Designing a minibinder against a Bacillaceae sulfurtransferase

The target is a sulfurtransferase from Bacillaceae, and the sequence used here may be just one domain of the protein.

Target sequence: MVFYILIAAIITFYSYQRYAPVLGVYKVNDYSVFEKEFILDLRDYQTTAKEPINNSINIPYAYLKRFYKEIPTNKLMIIATDSVEKNLAIRFLIKKKFKVTGYLIKVNLKN

The binder is a helical miniprotein of 79 residues.

Starting binder: SKEEIIKFIEKAYKKFLKRYEKAKKKGYSDAQLLTLFFIFLMAVEAFIIYQLGKELGDEELMELGKEFLEFTKEAAKRQ

Folding the sequences together gives this model.
Amino acid sequence: MVFYILIAAIITFYSYQRYAPVLGVYKVNDYSVFEKEFILDLRDYQTTAKEPINNSINIPYAYLKRFYKEIPTNKLMIIATDSVEKNLAIRFLIKKKFKVTGYLIKVNLKN
Amino acid sequence: SKEEIIKFIEKAYKKFLKRYEKAKKKGYSDAQLLTLFFIFLMAVEAFIIYQLGKELGDEELMELGKEFLEFTKEAAKRQ
């Protein structure tokens, strides 16, 4: 009994962090809507070096927990590579007292 | 006890329904409303863990249940 409820709780907690959308944070199609908002780009360095974005900082998601203090504002939009990364990043940022107003899904430039 | 768990589930379900109806009126999609259901499930699971710890006299299990309850409360506040 205890074994099964612990497994269920772990699965529910894990699934919540990754798959439950954060209410009040909206998908946008183009970052031009947020021209006055600061952008956190979670894509890899090679992608952002080839695609510079004004008013932004690039911190690949793998490094976000280490370098989030370098973000110069507390109100921002994010660019993430997929929905799971988006959910995890938004939850981390909100925990650190950031206000995330929107997100954009955009893949890394692989080629 | 079973009675305490049943009362908790009923109370948590009523809170979930109220939050669900409010969010639906604000125009949230079914996918966005899934978050509220996760919060309900986490609350129920956390309370069951706590009650089992209490029933077994297992302080570590009771503390784990309390930690999950606190996480669930914080998650609910952010919605």
């Amino acid at each position: 009994m205890v074994f099964y409820i612990l497994i269920a709780a772990i699965i529910t907690f894990y699934s919540y962090q990754r798959y439950a959308p954060v209410l009040g944070v909206y998908k946008v199609n183009d970052y031009s809507v947020f021209e006055k908002e600061f952008i956190l780009d979670l894509r890899d360095y090679q992608t952002t070096a080839k695609e510079p974005i004004n008013n932004s900082i690039n911190i690949p998601y793998a490094y976000l927990k280490r370098f989030y203090k370098e973000i110069p504002t507390n109100k921002l939009m994010i660019i993430a590579t997929d929905s799971v990364e988006k959910n995890l990043a938004i939850r981390f940022l909100i925990k650190k007292k950031f206000k995330v107003t929107g997100y954009l899904i955009k893949v890394n430039l692989k080629n | 006890s079973k009675e305490e768990i049943i009362k908790f589930i009923e109370k948590a379900y009523k809170k979930f329904l109220k939050r669900y109806e409010k969010a639906k009126k604000k125009g949230y999609s079914d996918a966005q409303l899934l978050t509220l259901f996760f919060i309900f499930l986490m609350a129920v699971e956390a309370f069951i863990i706590y009650q089992l710890g209490k029933e077994l006299g297992d302080e570590e299990l009771m503390e784990l249940g309390k930690e999950f309850l606190e996480f669930t409360k914080e998650a609910a506040k952010r919605q």

The site lies mainly at the target's N-terminus. A largely hydrophobic helix presents V2, I5, L6, A8, A9, T12, F13, S15 and Y16, then gives way to a loop running from A20 to Y26, with I94 nearby. The binder lays its second helix along this stretch, while its third helix and C-terminal tail add contacts. Every structure here is computed, and every verdict on binding comes from assessing those predicted interfaces, with nothing measured. Each candidate is compared with the current lead, which at first is the starting binder.

1. Q: What does F38Y, in the binder's second helix, do to the design? A: It is predicted to be very harmful. In the current lead, F38 rests against the target's T12, S15, Y16 and A20, near the end of the target helix. Tyrosine adds only a hydroxyl, yet the candidate has no reliable modelled placement on the target. The extra polar group may be hard to accommodate in this particular binder, but there are no new contacts from which to judge.

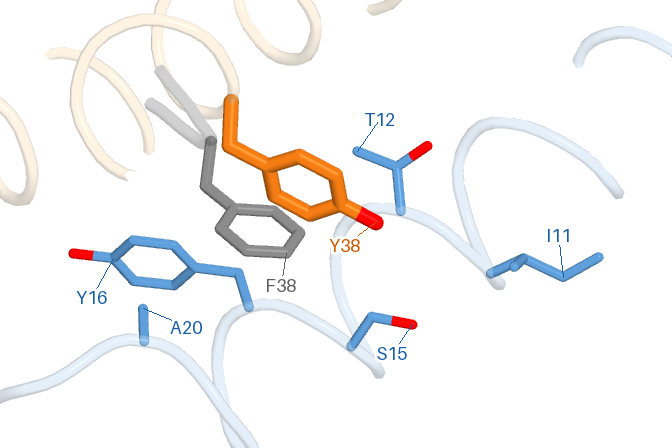
F38Y is shown beside target I11, T12, S15, Y16 and A20, with the old side chain gray, the new one orange and the target's residues blue. The close-ups each come from a single predicted structure, whose polar contacts are dashed; some don't hold up in repeat predictions, and the text doesn't count them.

2. Q: How does E45V/L61F/Q79H fare? A: This combination is expected to hurt badly. Binder E45 lies along target I5, A8, A9 and T12 and hydrogen-bonds to T12, a bond that valine's side chain cannot make. L61, in the third helix, meets target V2 and L6, while the terminal Q79 only grazes Y16 and L23. No dependable complex emerges, and the blame cannot be assigned to any one substitution.

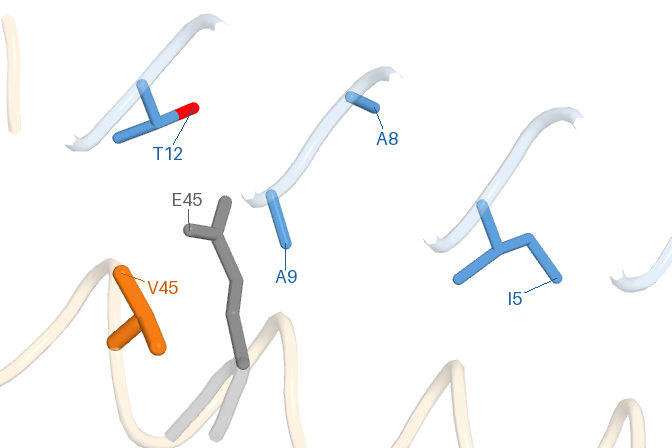
E45V is shown with target I5, A8, A9 and T12.

3. Q: What about I39F/E45K/I49M, all in the second helix? A: These are predicted to be severely harmful together. Binder I39, which brushes target Y16, becomes bulkier, and I49, which sits on I5 and L6, becomes more flexible. Lysine puts a longer, positive side chain where E45 bonds to target T12. Any of these could contribute to the loss of a credible binding arrangement.

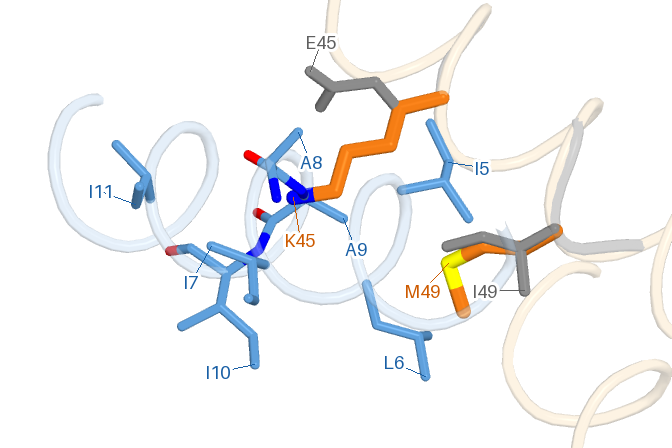
E45K and I49M are laid onto the earlier design's pose, beside target residues I5 through I11.

4. Q: What follows from L52Y, toward the end of the second helix? A: The substitution is predicted to be harmless, though it brings no gain. Binder L52 contacts target V2, and the larger tyrosine reaches M1 and I5 as well. There seems to be room for a ring at the target's tip, but touching more residues does not by itself improve a design. The current lead stays.

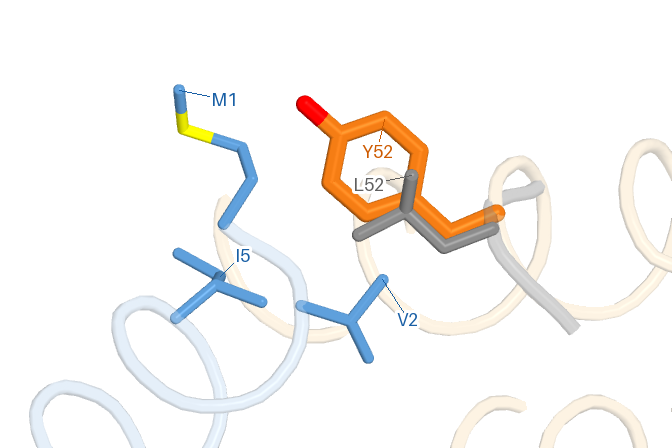
L52Y is shown with target M1, V2 and I5.

5. Q: And if that substitution comes as part of Y28I/L36F/L52Y? A: The set is expected to hurt. Binder Y52 again meets target M1, V2 and I5. At the other end of the site, binder Y28 had leaned on target L23 and L36 had skimmed it, but neither replacement keeps a stable contact. Binder T35 also loses its packing against A20. Since L52Y alone is tolerated, the cost probably comes from Y28I, L36F or both loosening the hold on the target loop.

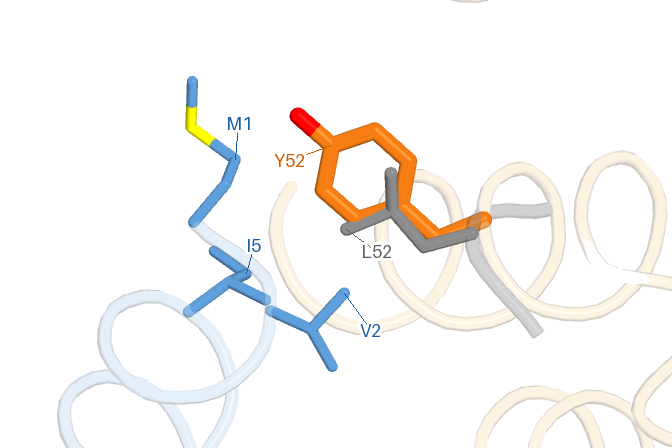
L52Y is shown in this candidate next to target M1, V2 and I5.

6. Q: What does E45H do by itself? A: It is predicted to be strongly harmful, and the binder no longer finds a convincing position. This isolates the residue that runs along target I5, A8, A9 and T12. Histidine can form hydrogen bonds, but its stiff ring probably cannot follow that surface and reach the T12 hydroxyl as glutamate does.

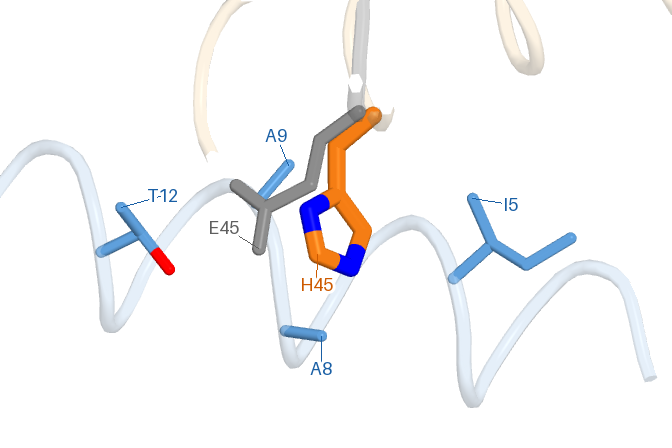
E45H is shown with target I5, A8, A9 and T12.

7. Q: How does E67D, in the third helix, compare? A: It is predicted to be helpful, and this candidate becomes the current lead. Neither residue has a lasting contact with the target, and the substitution keeps the charge while shortening the side chain. The neighboring binder F68 now packs against target A9, while binder A75 eases off Y16. A small shift of the third helix may be responsible, although the contacts do not establish the cause.

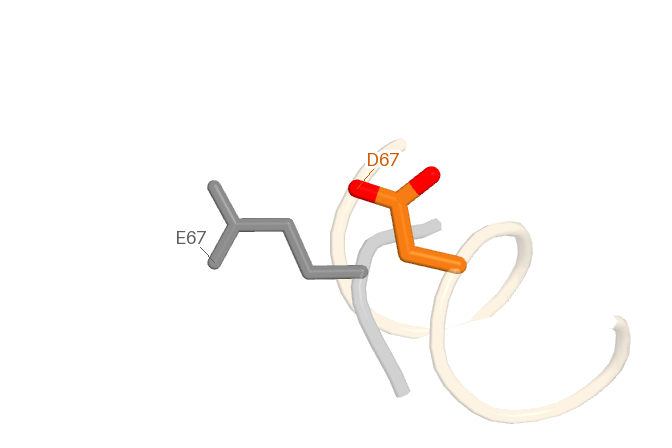
E67D is shown with no target residue close enough to be drawn.

8. Q: What happens when A31G/Q32E/F38Y is added? A: The combination is expected to help, and all three substitutions join E67D in the current lead. Binder position 31 stays in only light contact with target P21. Q32 had been just skimming P21 and L23, whereas E32 settles against both. Y38 gives up packing on T12, keeps S15, Y16 and A20, and hydrogen-bonds to S15, a natural partner for its hydroxyl. F38Y alone was very harmful in the starting binder, so its effect evidently depends on its surroundings, which now include D67. No single substitution can take the credit.

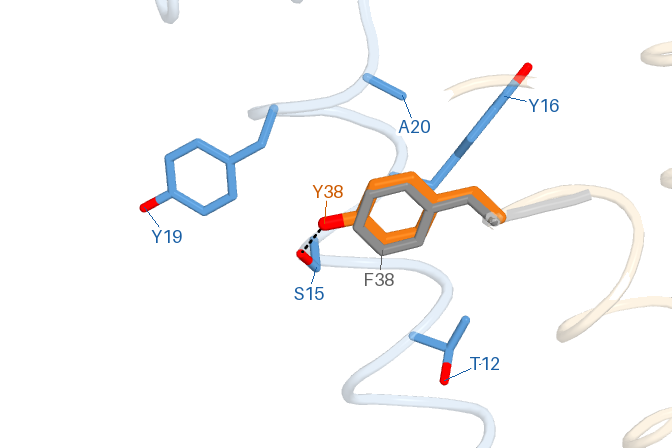
F38Y is shown with target T12, S15, Y16, Y19 and A20.

9. Q: What is the effect of Y28W, in the loop before the second helix? A: It is predicted to be harmless, with no real benefit. Tryptophan rests on target L23 as tyrosine does, and binder T35 also gains contact with that leucine. Either aromatic ring appears to suit this hydrophobic partner, and the current lead keeps Y28.

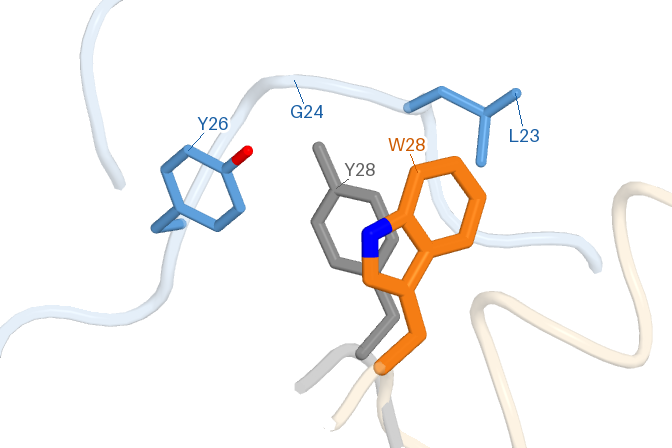
Y28W is shown with target L23, G24 and Y26.

10. Q: How does the current lead take E45R? A: The substitution is expected to hurt greatly. Binder E45 here lies against target I5, A9 and T12 and still bonds to T12, while the arginine candidate yields no trustworthy complex. Arginine is longer and positively charged, with a bulky end that donates hydrogen bonds but cannot accept them. It probably fits this close approach to the target helix poorly.

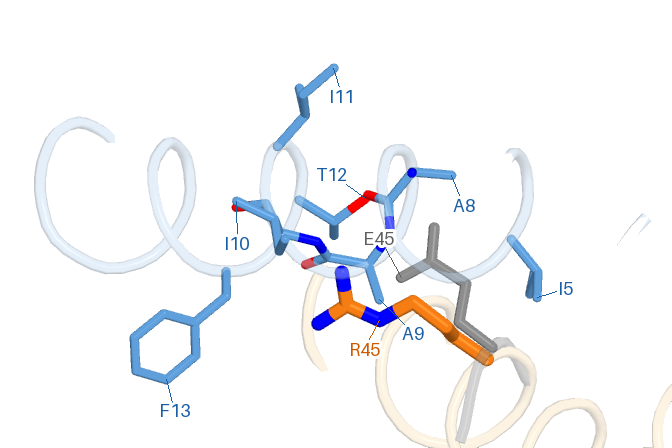
E45R is laid onto the earlier design's pose, beside target I5, A8, A9, I10, I11, T12 and F13.

11. Q: What about L56Q, at the end of the second helix? A: This is predicted to be harmless and is not carried forward. Leucine and glutamine alike make only glancing contact with target V2. The position lies at the rim of the interface, where a polar side chain apparently serves as well as a hydrophobic one.

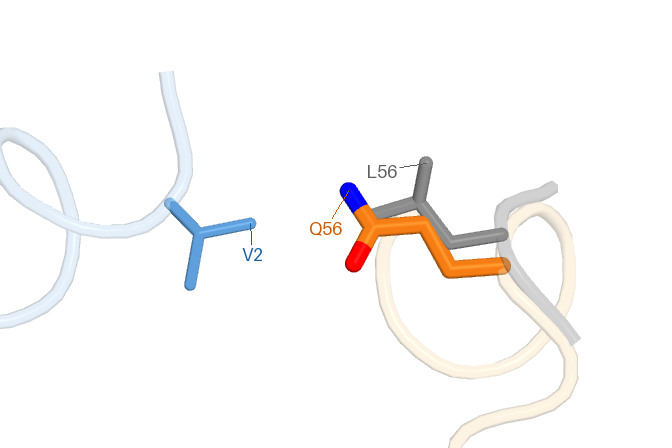
L56Q is shown with target V2.

12. Q: What does A75G do, near the end of the third helix? A: It is predicted to be helpful and enters the current lead. Binder A75 only grazes target Y16, and glycine grazes both Y16 and L23. The larger changes lie elsewhere: binder R78 now packs against target L23 and G24, and T35 gains L23, although M42 loses F13. Removing the methyl group may give the tail the room or flexibility to settle against the target loop.

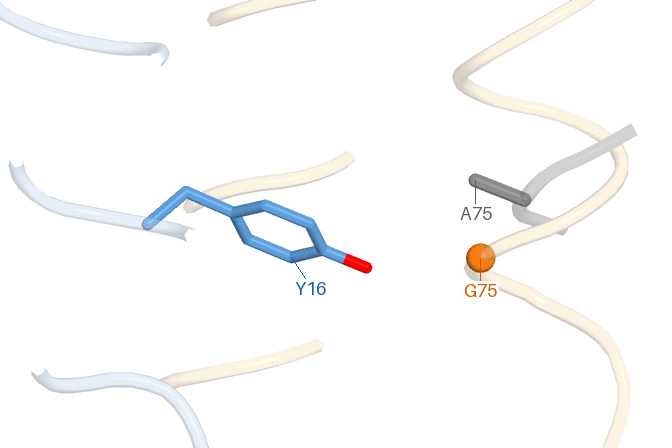
A75G is shown with target Y16.

13. Q: What comes of E3K, in the first helix? A: The charge reversal is expected neither to help nor to hurt. Neither side chain at binder position 3 engages the target consistently, which is probably why its charge matters so little. The current lead is unchanged.

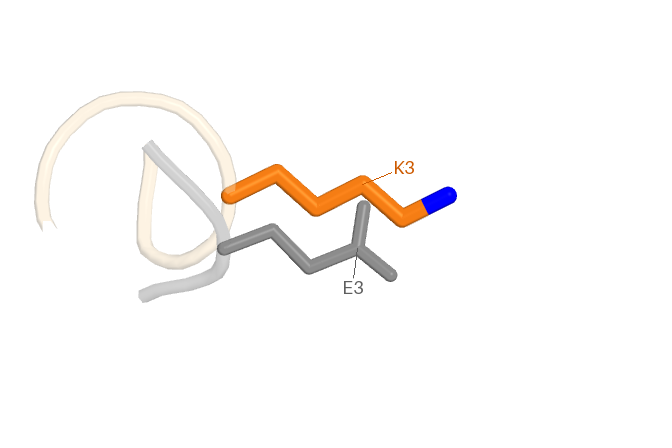
E3K is shown with no target residue near enough to appear.

14. Q: How does L56Q behave now that the current lead carries G75? A: Once again it is predicted to be harmless, and L56 is retained. Both side chains still just brush target V2, so the changes around the target loop seem to leave this distant edge as tolerant as before.

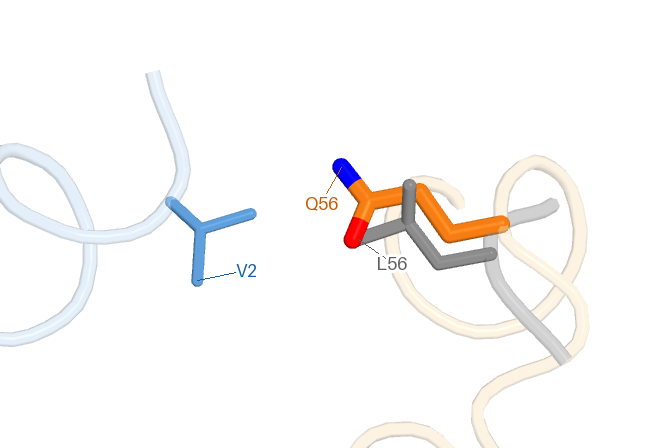
L56Q is shown in this candidate beside target V2.

15. Q: What does I39G do in the second helix? A: It is expected to hurt. Binder I39 has only a faint contact with target Y16, and glycine loses it. Binder R78 also loses its packing on L23 and G24 and its hydrogen bond to Y26. The isoleucine may support the arrangement that holds the tail against the target loop, and glycine within a helix can be destabilizing too. A residue can matter even when it hardly meets the target.

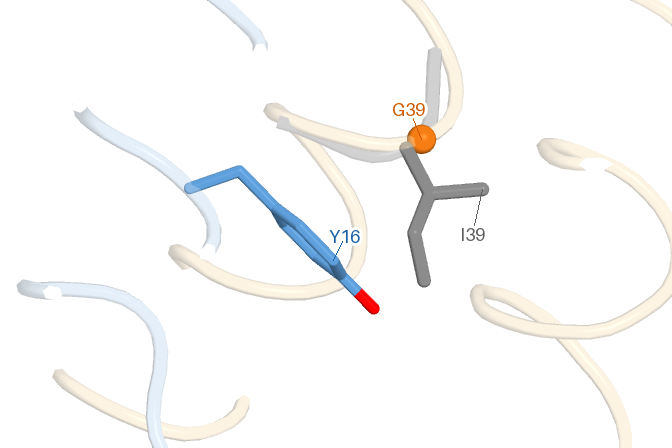
I39G is shown with target Y16.

16. Q: How does E45Q fare? A: It is predicted to be harmless, and the current lead keeps E45. Glutamine preserves the packing on target I5, A9 and T12 and the hydrogen bond to T12, and adds a bond to the backbone of A8. Binder Y38 also gains contact with T12, though these additions bring no clear advantage. The negative charge thus looks dispensable. What glutamate and glutamine share, unlike the other residues tried here, is their length and a terminal oxygen that can accept a hydrogen bond.

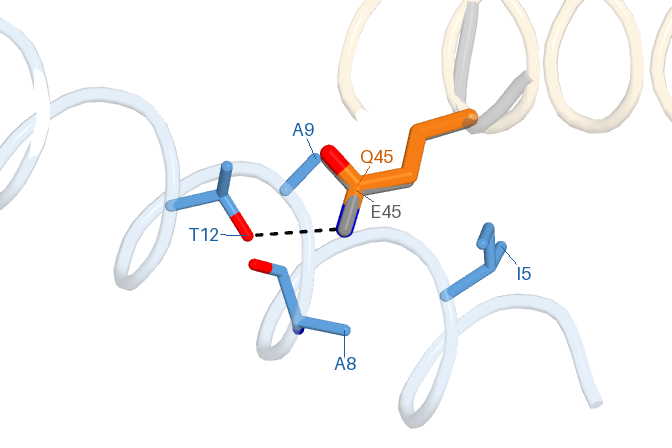
E45Q is shown with target I5, A8, A9 and T12.

17. Q: What is the result of T35W, early in the second helix? A: It is predicted to be highly harmful. Binder T35 nestles against target A20 and L23 and hydrogen-bonds to the backbone of P21. With tryptophan, the modelled binder has no secure place on the target. The large ring lacks threonine's hydroxyl and probably cannot fit so close to the loop.

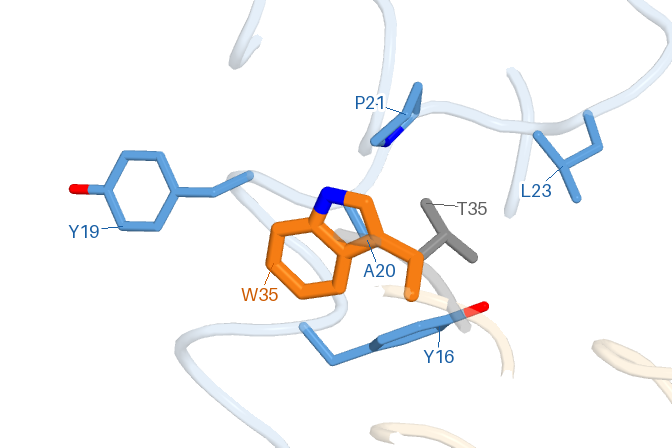
T35W is shown with target Y16, Y19, A20, P21 and L23.

18. Q: What about M42S, in the middle of the second helix? A: This substitution is expected to hurt severely. Binder M42 spans target T12 and Y16, a helical turn apart, and the serine candidate gives no reliable complex. A short polar side chain probably leaves a gap where methionine supplies hydrophobic packing at the center of the interface.

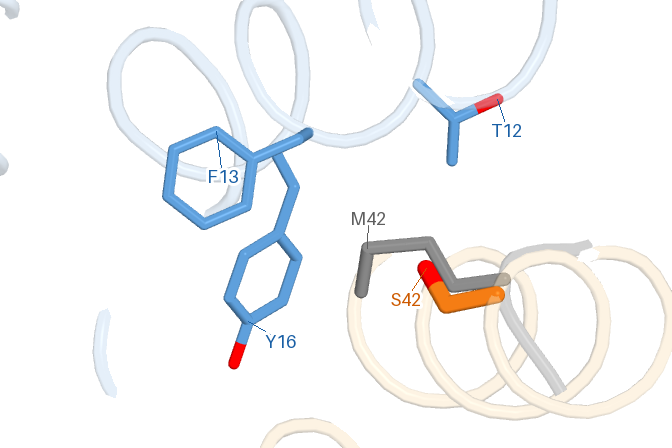
M42S is shown with target T12, F13 and Y16.

The best design overall is candidate 12, which carries A31G/Q32E/F38Y/E67D/A75G. It is predicted to be far better than the starting binder, and its interface is modelled with confidence.

Final binder: SKEEIIKFIEKAYKKFLKRYEKAKKKGYSDGELLTLFYIFLMAVEAFIIYQLGKELGDEELMELGKDFLEFTKEGAKRQ

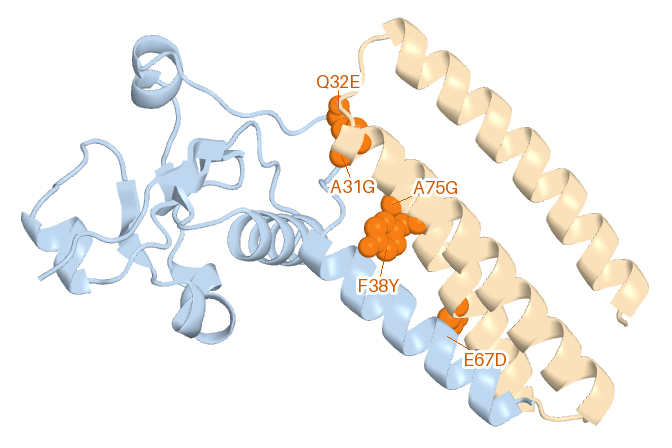
The whole final complex is shown with the target pale blue, the binder pale orange and the side chains that differ from the start as orange spheres.

What does this target want from a binder? Along the target helix, the predictions favor hydrophobic cover with a few well-placed hydrogen bonds. Binder I48, I49, L52 and L61 cover the tip, from target M1 to L6, while L41, M42, F68 and F71 cover A9, T12, F13 and Y16. Position 42 appears to need a substantial nonpolar side chain, and position 45 favors glutamate or glutamine, bonded to target T12. Tyrosine at 38 bonds to target S15, but is favored only alongside the accompanying substitutions.

At the target loop, the predictions favor a small hydrogen-bonding residue such as threonine at binder position 35, E32 against target L23, and either tyrosine or tryptophan at 28. They also favor a close-lying tail, apparently aided by G75 and I39. There, binder R78 packs on target L23 and G24 and bonds to Y26, while Q79 makes a backbone hydrogen bond with L23 and rests on V25 and I94. D67 is favored too, seemingly through an indirect effect.

The substitutions predicted to do harm on their own in these designs are histidine or arginine at 45, tryptophan at 35, serine at 42, glycine at 39, and tyrosine at 38 in the unmodified starting binder. Valine and lysine at 45 are suspect, though tried only in combinations. Binder positions 3, 52 and 56 tolerate the changes tried, with no predicted gain.